# Reading the interface of a minibinder against a Weissella DUF2187 protein

The surface this binder covers is a patch of short strands and neighbouring loops on a DUF2187 domain-containing protein from Weissella. Its centre is largely nonpolar, built from prolines, an isoleucine, aromatic rings and a histidine, while the rim carries several acidic side chains and an arginine. The 72-residue minibinder lays its second and third helices across this patch.

Target sequence: MQDYELQVGDLAHCDEAKGIDRPFIGKVVRCEGQTYDMEVVYIPDLTHANASLLHTQVQVAKTASAPFANKADVPFM

Starting binder sequence: SNLENMSHKELIRELERTIRIIRERLSNSSPGRGLERFARRVLSLAQEGKMSTEELRQYVRMIIQEARRMLA

Predicted complex (target, then binder):
């Protein structure tokens, strides 16, 4: 329940989305009322199922998202 | 923190420690509160047996690195 407003292009911690029941990093594609459309840009996954989610677009509630502290970077570990 | 050698149980303990630090040091900001919420969701999934050890390791590494960036 964060009231921070993300902008298009921002990276965000996403708690979950429809079809994704685990946390991931998204990039805001569009802002729509109470939700963001997010491109999935990082999700830890050693199985093929989660790998297919990369670069898909998903809708994330604003309350389930939070700003990523370094807007320019996506973590690659 | 040498995460690569940690067992599942050790990773859970490391995540719990990290969450405490985030709460104590970073909760004054929206990114810090968001990171705490994100980390607590990971902890819940790991405790419910819904996450492999290697998946947990990747999440814990990411959370620690983000916390370090916020503390720097």
């Amino acid at each position: 329940m964060q009231d921070y407003e993300l902008q298009v292009g921002d990276l965000a911690h996403c708690d979950e989305a429809k079809g994704i029941d685990r946390p991931f990093i998204g990039k805001v594609v569009r802002c729509e009322g109470q939700t963001y459309d997010m491109e999935v840009v990082y999700i830890p996954d050693l199985t093929h199922a989660n790998a297919s989610l990369l670069h898909t677009q998903v809708q994330v509630a604003k309350t389930a998202s939070a700003p990523f502290a370094n807007k320019a970077d996506v973590p690659f570990m | 923190s040498n995460l690569e050698n940690m067992s599942h149980k050790e990773l859970i303990r490391e995540l719990e420690r990290t969450i405490r630090i985030i709460r104590e040091r970073l909760s004054n900001s929206s990114p810090g509160r968001g990171l705490e919420r994100f980390a607590r969701r990971v902890l819940s999934l790991a405790q419910e047996g819904k996450m492999s050890t290697e998946e947990l390791r990747q999440y814990v590494r990411m959370i620690i690195q983000e916390a370090r960036r916020m503390l720097a």

All structures and outcomes here are computed predictions, with no experiment to confirm them. Each variant is made from the best design so far and compared with it.

## The polar rim: binder positions 58, 66 and 37

Pairing p.Gln58Ser with p.Glu66Lys, both on helix 3, gives a predicted loss. Binder Ser58 still rests on target Pro44, as the glutamine does. Binder Lys66 stays against target Phe68 and Ala69 but lacks the glutamate's hydrogen bond to the Ala69 backbone. A lysine side chain cannot accept a hydrogen bond, which may matter, although the two edits cannot be judged separately. Neither is kept.

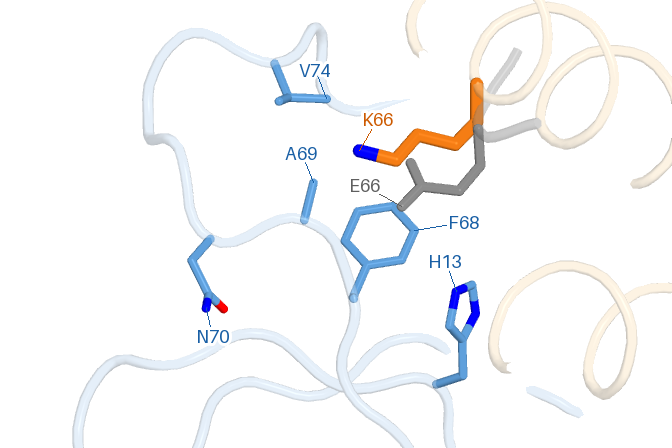
Binder edit p.Glu66Lys near target His13, Phe68 and Ala69, with the old side chain in gray, the new one in orange and target residues in blue. These views use one predicted model apiece and draw its polar contacts as dashes; the text goes by what most predictions agree on, which may be fewer bonds.

On helix 2, p.Arg37Lys leaves predicted binding about the same. Lysine preserves the salt bridge to target Asp15, and the hydrogen bond to the target backbone moves from Ser65 to Thr63. Either long, positive side chain appears to serve this acidic spot. With no clear advantage to the change, the binder retains Arg37.

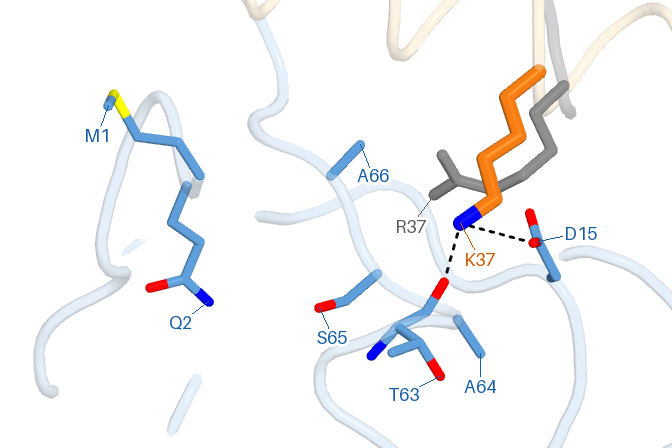
Binder edit p.Arg37Lys beside target Asp15, Thr63 and Ser65.

With p.Arg37Leu, the design ranks far worse. The complex has no reliable predicted arrangement, so there are no new contacts to read. Leucine can supply neither the salt bridge to target Asp15 nor a side-chain hydrogen bond, which is a plausible reason for the result. The edit is dropped.

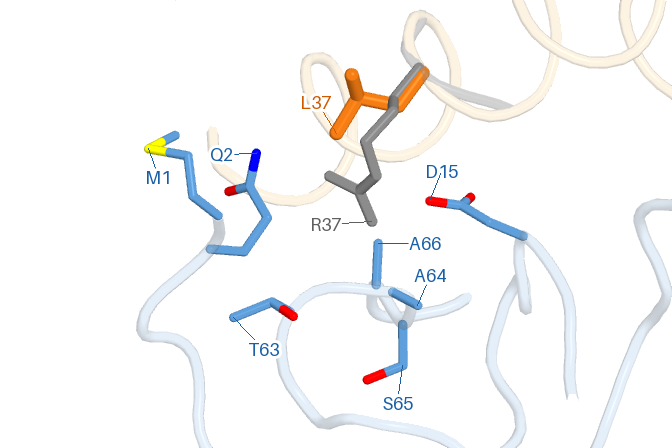
Binder edit p.Arg37Leu, laid onto the earlier design's pose, with target Asp15, Thr63 and Ser65.

## The near end of helix 2

The edit p.Ser30Pro brings a large predicted gain and is carried forward. Binder Ser30 only grazes target Tyr4, whereas proline sits against both Tyr4 and Pro67. Other contacts appear too, including binder Pro31 with target Ala69 and binder Phe38 with target Ile25. Proline offers a compact nonpolar ring and restricts the backbone, and it is often well tolerated at the start of a helix. Both packing and rigidity could contribute.

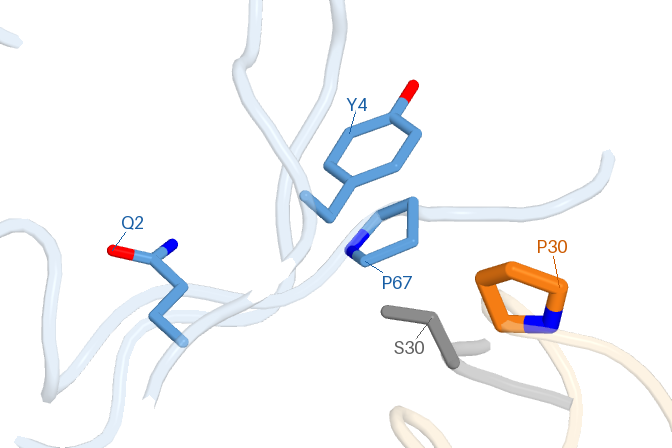
Binder edit p.Ser30Pro with target Gln2, Tyr4 and Pro67.

## Helix 3 and the central patch

When p.Glu54Asn and p.Glu66Gln are combined on helix 3, the modelled interaction gets much weaker. Binder position 54 gives up a faint contact with target Leu46. In the best design so far, binder Glu66 hydrogen bonds to target His13; glutamine keeps the packing against His13 and Phe68 but bonds to the target's Ala69 backbone instead. The changed bond or the removal of two negative charges might be responsible, and neither edit can take the blame alone. Both glutamates stay.

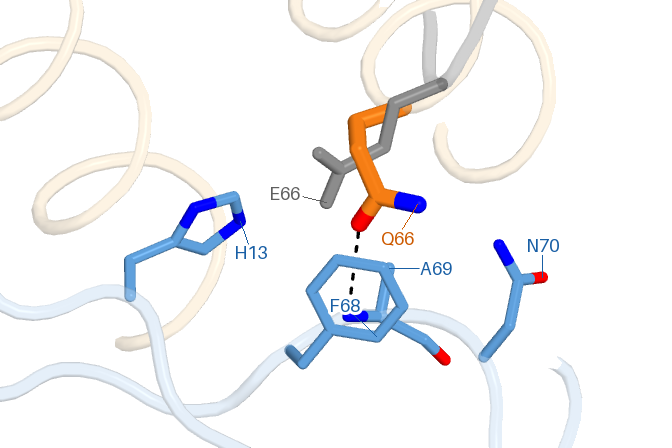
Binder edit p.Glu66Gln among target His13, Phe68, Ala69 and Asn70.

Enlarging the central aromatic residue of helix 2 with p.Phe38Trp is predicted to be harmless, with little change in rank. Both rings lie on target His13, Pro23, Phe24 and Ile25, and tryptophan adds hydrogen bonding to the backbone of target Cys14 and Phe24. There seems to be room for the bigger ring, but extra contacts need not improve a design. Phenylalanine remains.

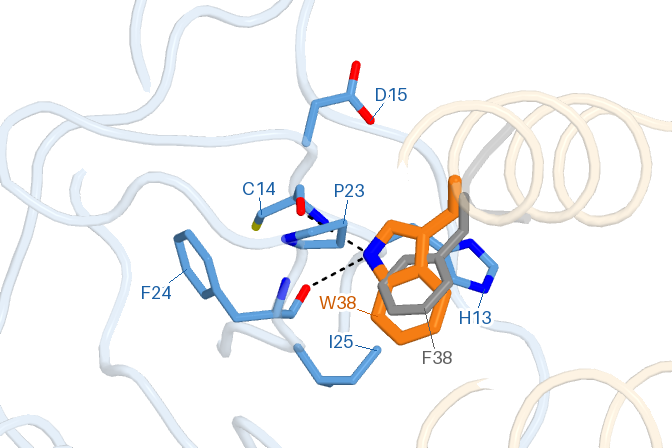
Binder edit p.Phe38Trp with target His13, Cys14, Pro23, Phe24 and Ile25.

Predicted binding is weaker with p.Glu66Tyr on helix 3. Tyrosine keeps contact with target Phe68 and reaches Pro75, but loses both the packing and the hydrogen bond to target His13. The new nonpolar contact apparently does not make up for what glutamate provides, and the edit is set aside.

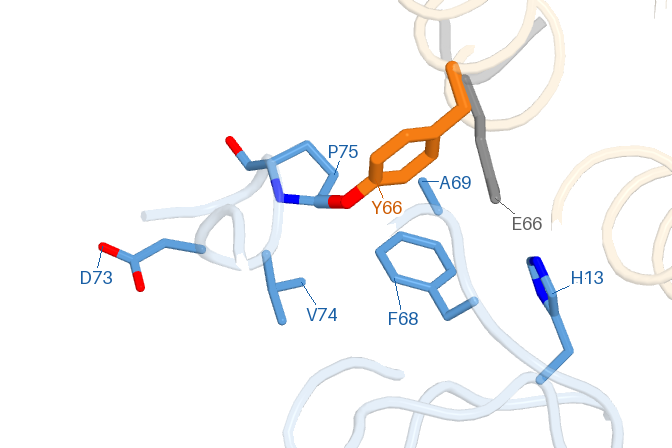
Binder edit p.Glu66Tyr near target His13, Phe68 and Pro75.

Earlier in the same helix, p.Glu55Trp produces a large predicted loss. Binder Glu55 forms a salt bridge with target Arg22 and lies against Arg22 and Leu46. The tryptophan variant cannot be placed on the target with confidence, so the cause is uncertain, but a bulky ring may fit poorly on this charged rim. It is not kept.

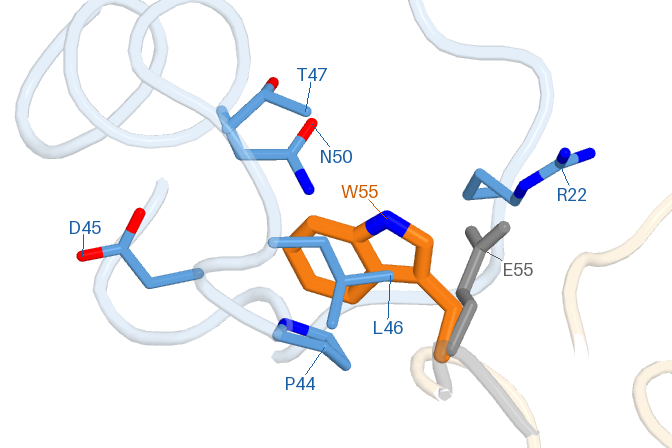
Binder edit p.Glu55Trp, overlaid on the earlier design's pose, with target Arg22, Asp45 and Leu46.

The helix 3 edit p.Tyr59Phe ranks far worse and is discarded. Binder Tyr59 rests on target Pro23 and Pro44 while hydrogen bonding to the Pro23 backbone. Phenylalanine lacks only the hydroxyl, yet no dependable binding arrangement emerges for it. The likely lesson is that this hydrogen bond helps position the ring in a way that nonpolar contact alone cannot.

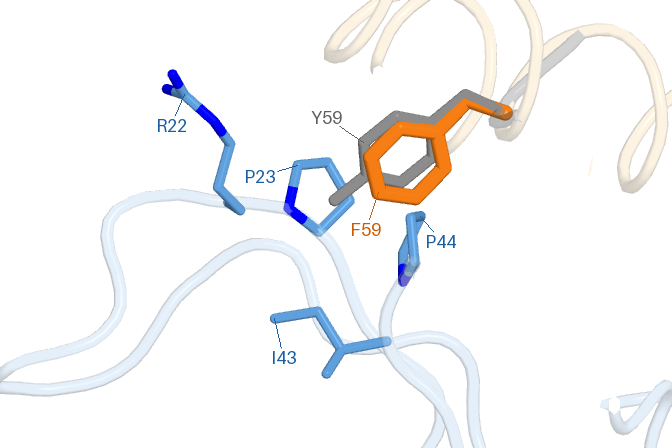
Binder edit p.Tyr59Phe, placed on the earlier design's pose, with target Arg22, Pro23 and Pro44.

Together, p.Val42Ser on helix 2 and p.Gln58His on helix 3 make the modelled interaction stronger, and both are carried forward. Binder Val42 sits against target Pro23, which the smaller serine only brushes. Binder His58 retains the contact with target Pro44 and exchanges Leu46 for Asp45. Histidine could suit that acidic neighbour, but the contacts do not clearly explain the gain, and neither edit is tested alone.

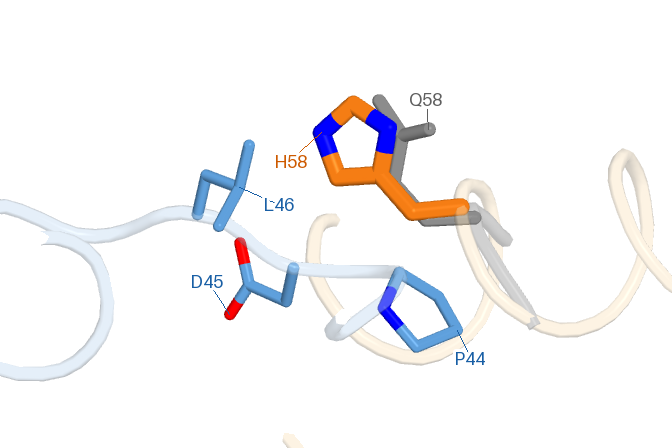
Binder edit p.Gln58His beside target Pro44, Asp45 and Leu46.

## The arginines of helix 2 and the aromatic centre

Swapping one positive residue for another on helix 2, p.Arg33Lys ranks about the same. Binder Arg33 makes a salt bridge with target Asp3, while lysine finds no consistent partner. That peripheral pairing therefore seems to contribute little, as is common for salt bridges exposed to water. Arginine stays in place.

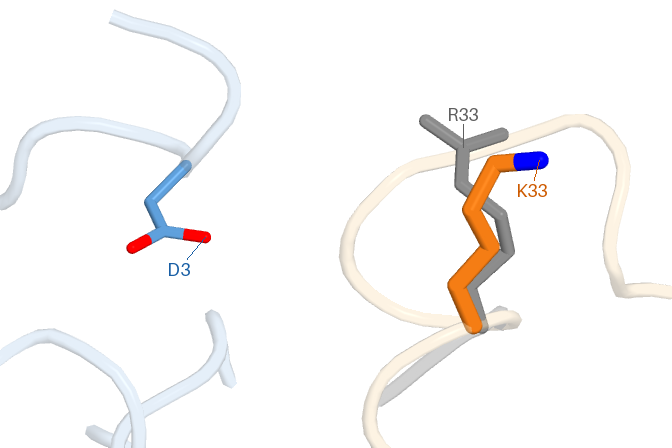
Binder edit p.Arg33Lys with target Asp3.

Further along helix 2, p.Phe38Gln is predicted to be very harmful. Glutamine still touches target His13 and Pro23 and even hydrogen bonds to His13, but it no longer reaches Phe24 or Ile25. Since tryptophan is tolerated here and keeps those contacts, the position appears to need a broad nonpolar face. The binder keeps Phe38.

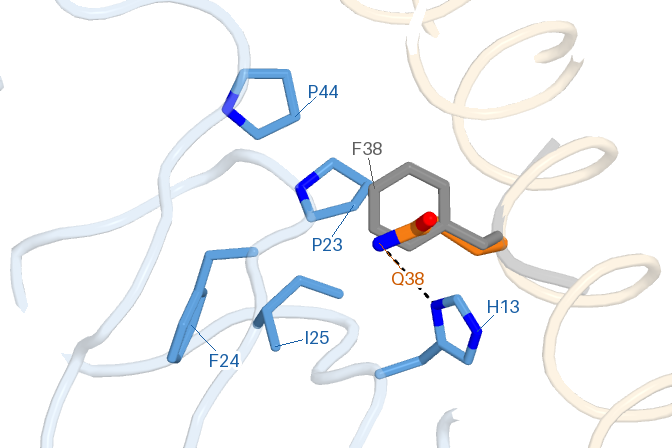
Binder edit p.Phe38Gln among target His13, Pro23, Phe24 and Ile25.

Applied to the binder that now carries Ser42 and His58, p.Tyr59Phe again gives a large predicted loss and is rejected. The hydroxyl that bonds to the backbone of target Pro23 is absent, and once more the complex has no trustworthy geometry. Seeing this in two backgrounds supports the inference that the hydroxyl matters.

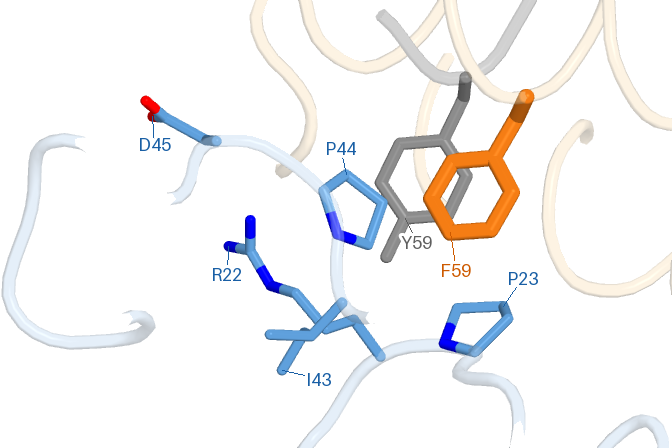
Binder edit p.Tyr59Phe near target Arg22, Pro23, Pro44 and Asp45.

Back on helix 2, p.Arg37Tyr makes predicted binding much weaker. In the best design so far, binder Arg37 pairs with target Asp15, bonds to the Thr63 backbone and leans on Ala64. Tyrosine merely skims target Met1 and Asp15, and is not kept. With lysine tolerated and both leucine and tyrosine strongly disfavoured, positive charge on a flexible side chain looks like the requirement.

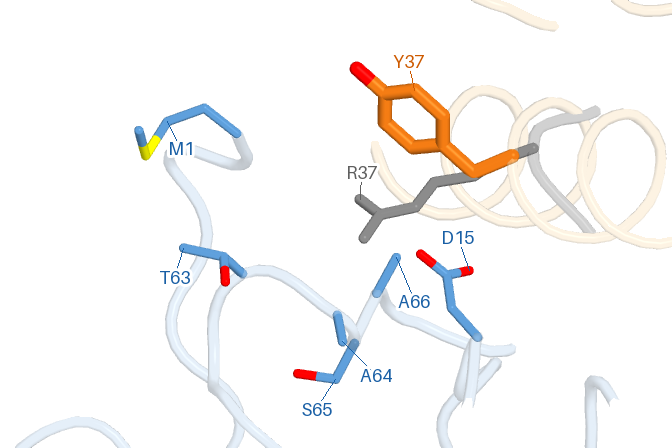
Binder edit p.Arg37Tyr with target Met1, Asp15, Thr63 and Ala64.

In the middle of helix 3, p.Met62Tyr ranks better and joins the best design so far. Methionine touches target Ile25 and Pro44. Tyrosine keeps both, extends to target His13, Tyr42 and Phe76, and hydrogen bonds to His13. Meanwhile, binder Glu66 loses its own bond to that histidine, and binder His58 leaves target Pro44. The ring probably fills the nonpolar centre more completely, with its hydroxyl taking over as the histidine's partner.

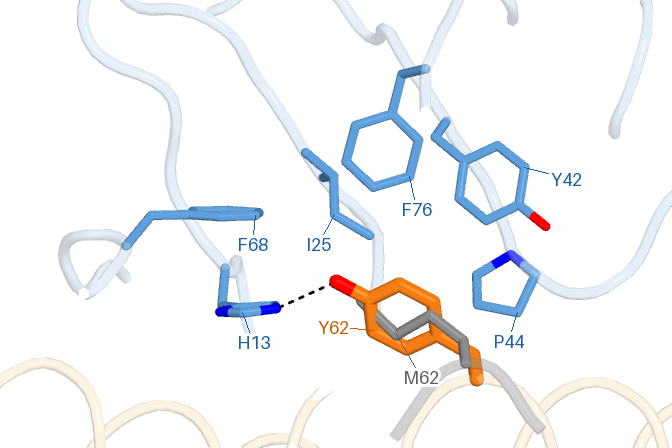
Binder edit p.Met62Tyr among target His13, Ile25, Tyr42, Pro44 and Phe76.

## The flanks: binder positions 30, 45 and 55

Predicted binding hardly changes with p.Pro30Tyr at the start of helix 2. Tyrosine lies against target Asp3, Tyr4 and Pro67, just as proline does in this background. This suggests that proline's advantage over serine comes from covering the patch, more than from its special backbone geometry. Proline is retained.

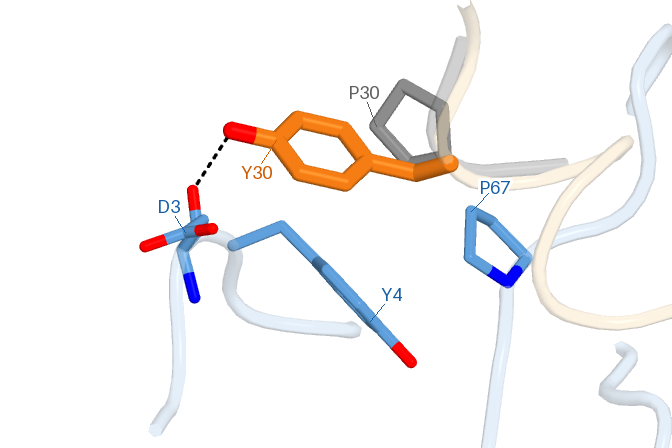
Binder edit p.Pro30Tyr beside target Asp3, Tyr4 and Pro67.

The variant with p.Leu45Met on helix 2 and p.Glu55Lys on helix 3 shows a large predicted loss. Methionine preserves leucine's contact with target Arg22. Binder Lys55 still touches target Asp45 but cannot form the salt bridge to Arg22. Hydrogen bonds also disappear between the binder's Lys50 backbone and target Arg22, and between binder Arg41 and the target's Asp21 backbone. A positive charge near that target arginine may unsettle the loop's contacts, though the methionine could share responsibility. Neither edit is kept.

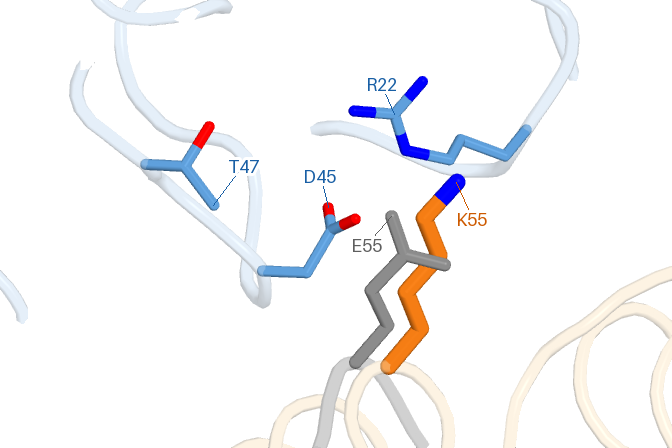
Binder edit p.Glu55Lys with target Arg22, Asp45 and Thr47.

On its own, p.Glu55His leaves the modelled interaction essentially unchanged. Histidine rests against target Asp45 and Thr47 without the salt bridge to Arg22, and binder Arg41 again loses its bond to target Asp21. Neither interaction, then, seems indispensable. Glutamate sits close to the like charge of target Asp45, so removing that repulsion may offset the lost attraction. The binder keeps Glu55.

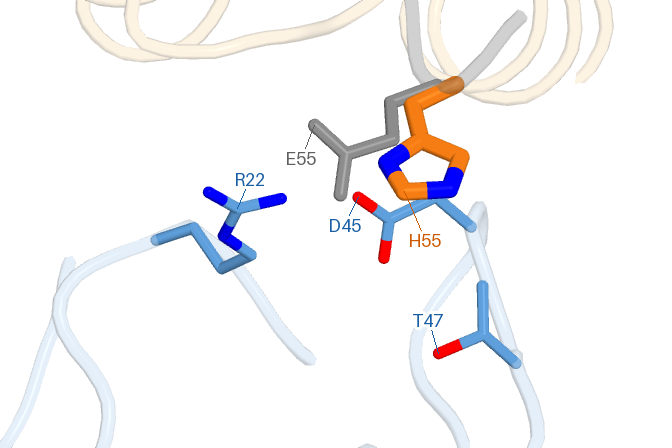
Binder edit p.Glu55His near target Arg22, Asp45 and Thr47.

## The whole interface

The best design overall carries p.Ser30Pro, p.Val42Ser, p.Gln58His and p.Met62Tyr. It ranks far better than the starting binder, and its interface is predicted with confidence.

Final binder sequence: SNLENMSHKELIRELERTIRIIRERLSNSPPGRGLERFARRSLSLAQEGKMSTEELRHYVRYIIQEARRMLA

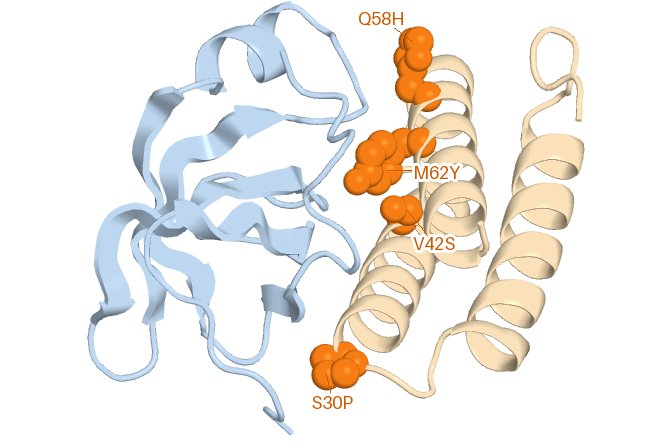
The whole final complex, with the target in pale blue, the binder in pale orange and the side chains that differ from the start as orange spheres.

For this target, the predictions favour an aromatic centre with well-placed hydrogen bonds. Binder position 38 needs a large ring, phenylalanine or tryptophan, over target His13, Pro23, Phe24 and Ile25. Binder position 59 calls for tyrosine, whose hydroxyl reaches the backbone of target Pro23. At binder position 62, tyrosine is preferred to methionine, covering more of the patch and bonding to target His13.

Around the rim, the predictions favour arginine or lysine at binder position 37, facing target Asp15, and proline or tyrosine at binder position 30, against target Tyr4 and Pro67. On the binder's third helix, position 55 accepts glutamate or histidine, and glutamate is the safest choice at 66, although two of its three replacements come with a second edit. Binder Ser42 and His58 are supported only as a pair, and the salt bridge from binder position 33 appears optional.

The binder changes that the predictions warn against are leucine or tyrosine at 37, glutamine in place of the ring at 38, removal of the hydroxyl at 59, tyrosine at 66, and tryptophan or, less certainly, lysine at 55.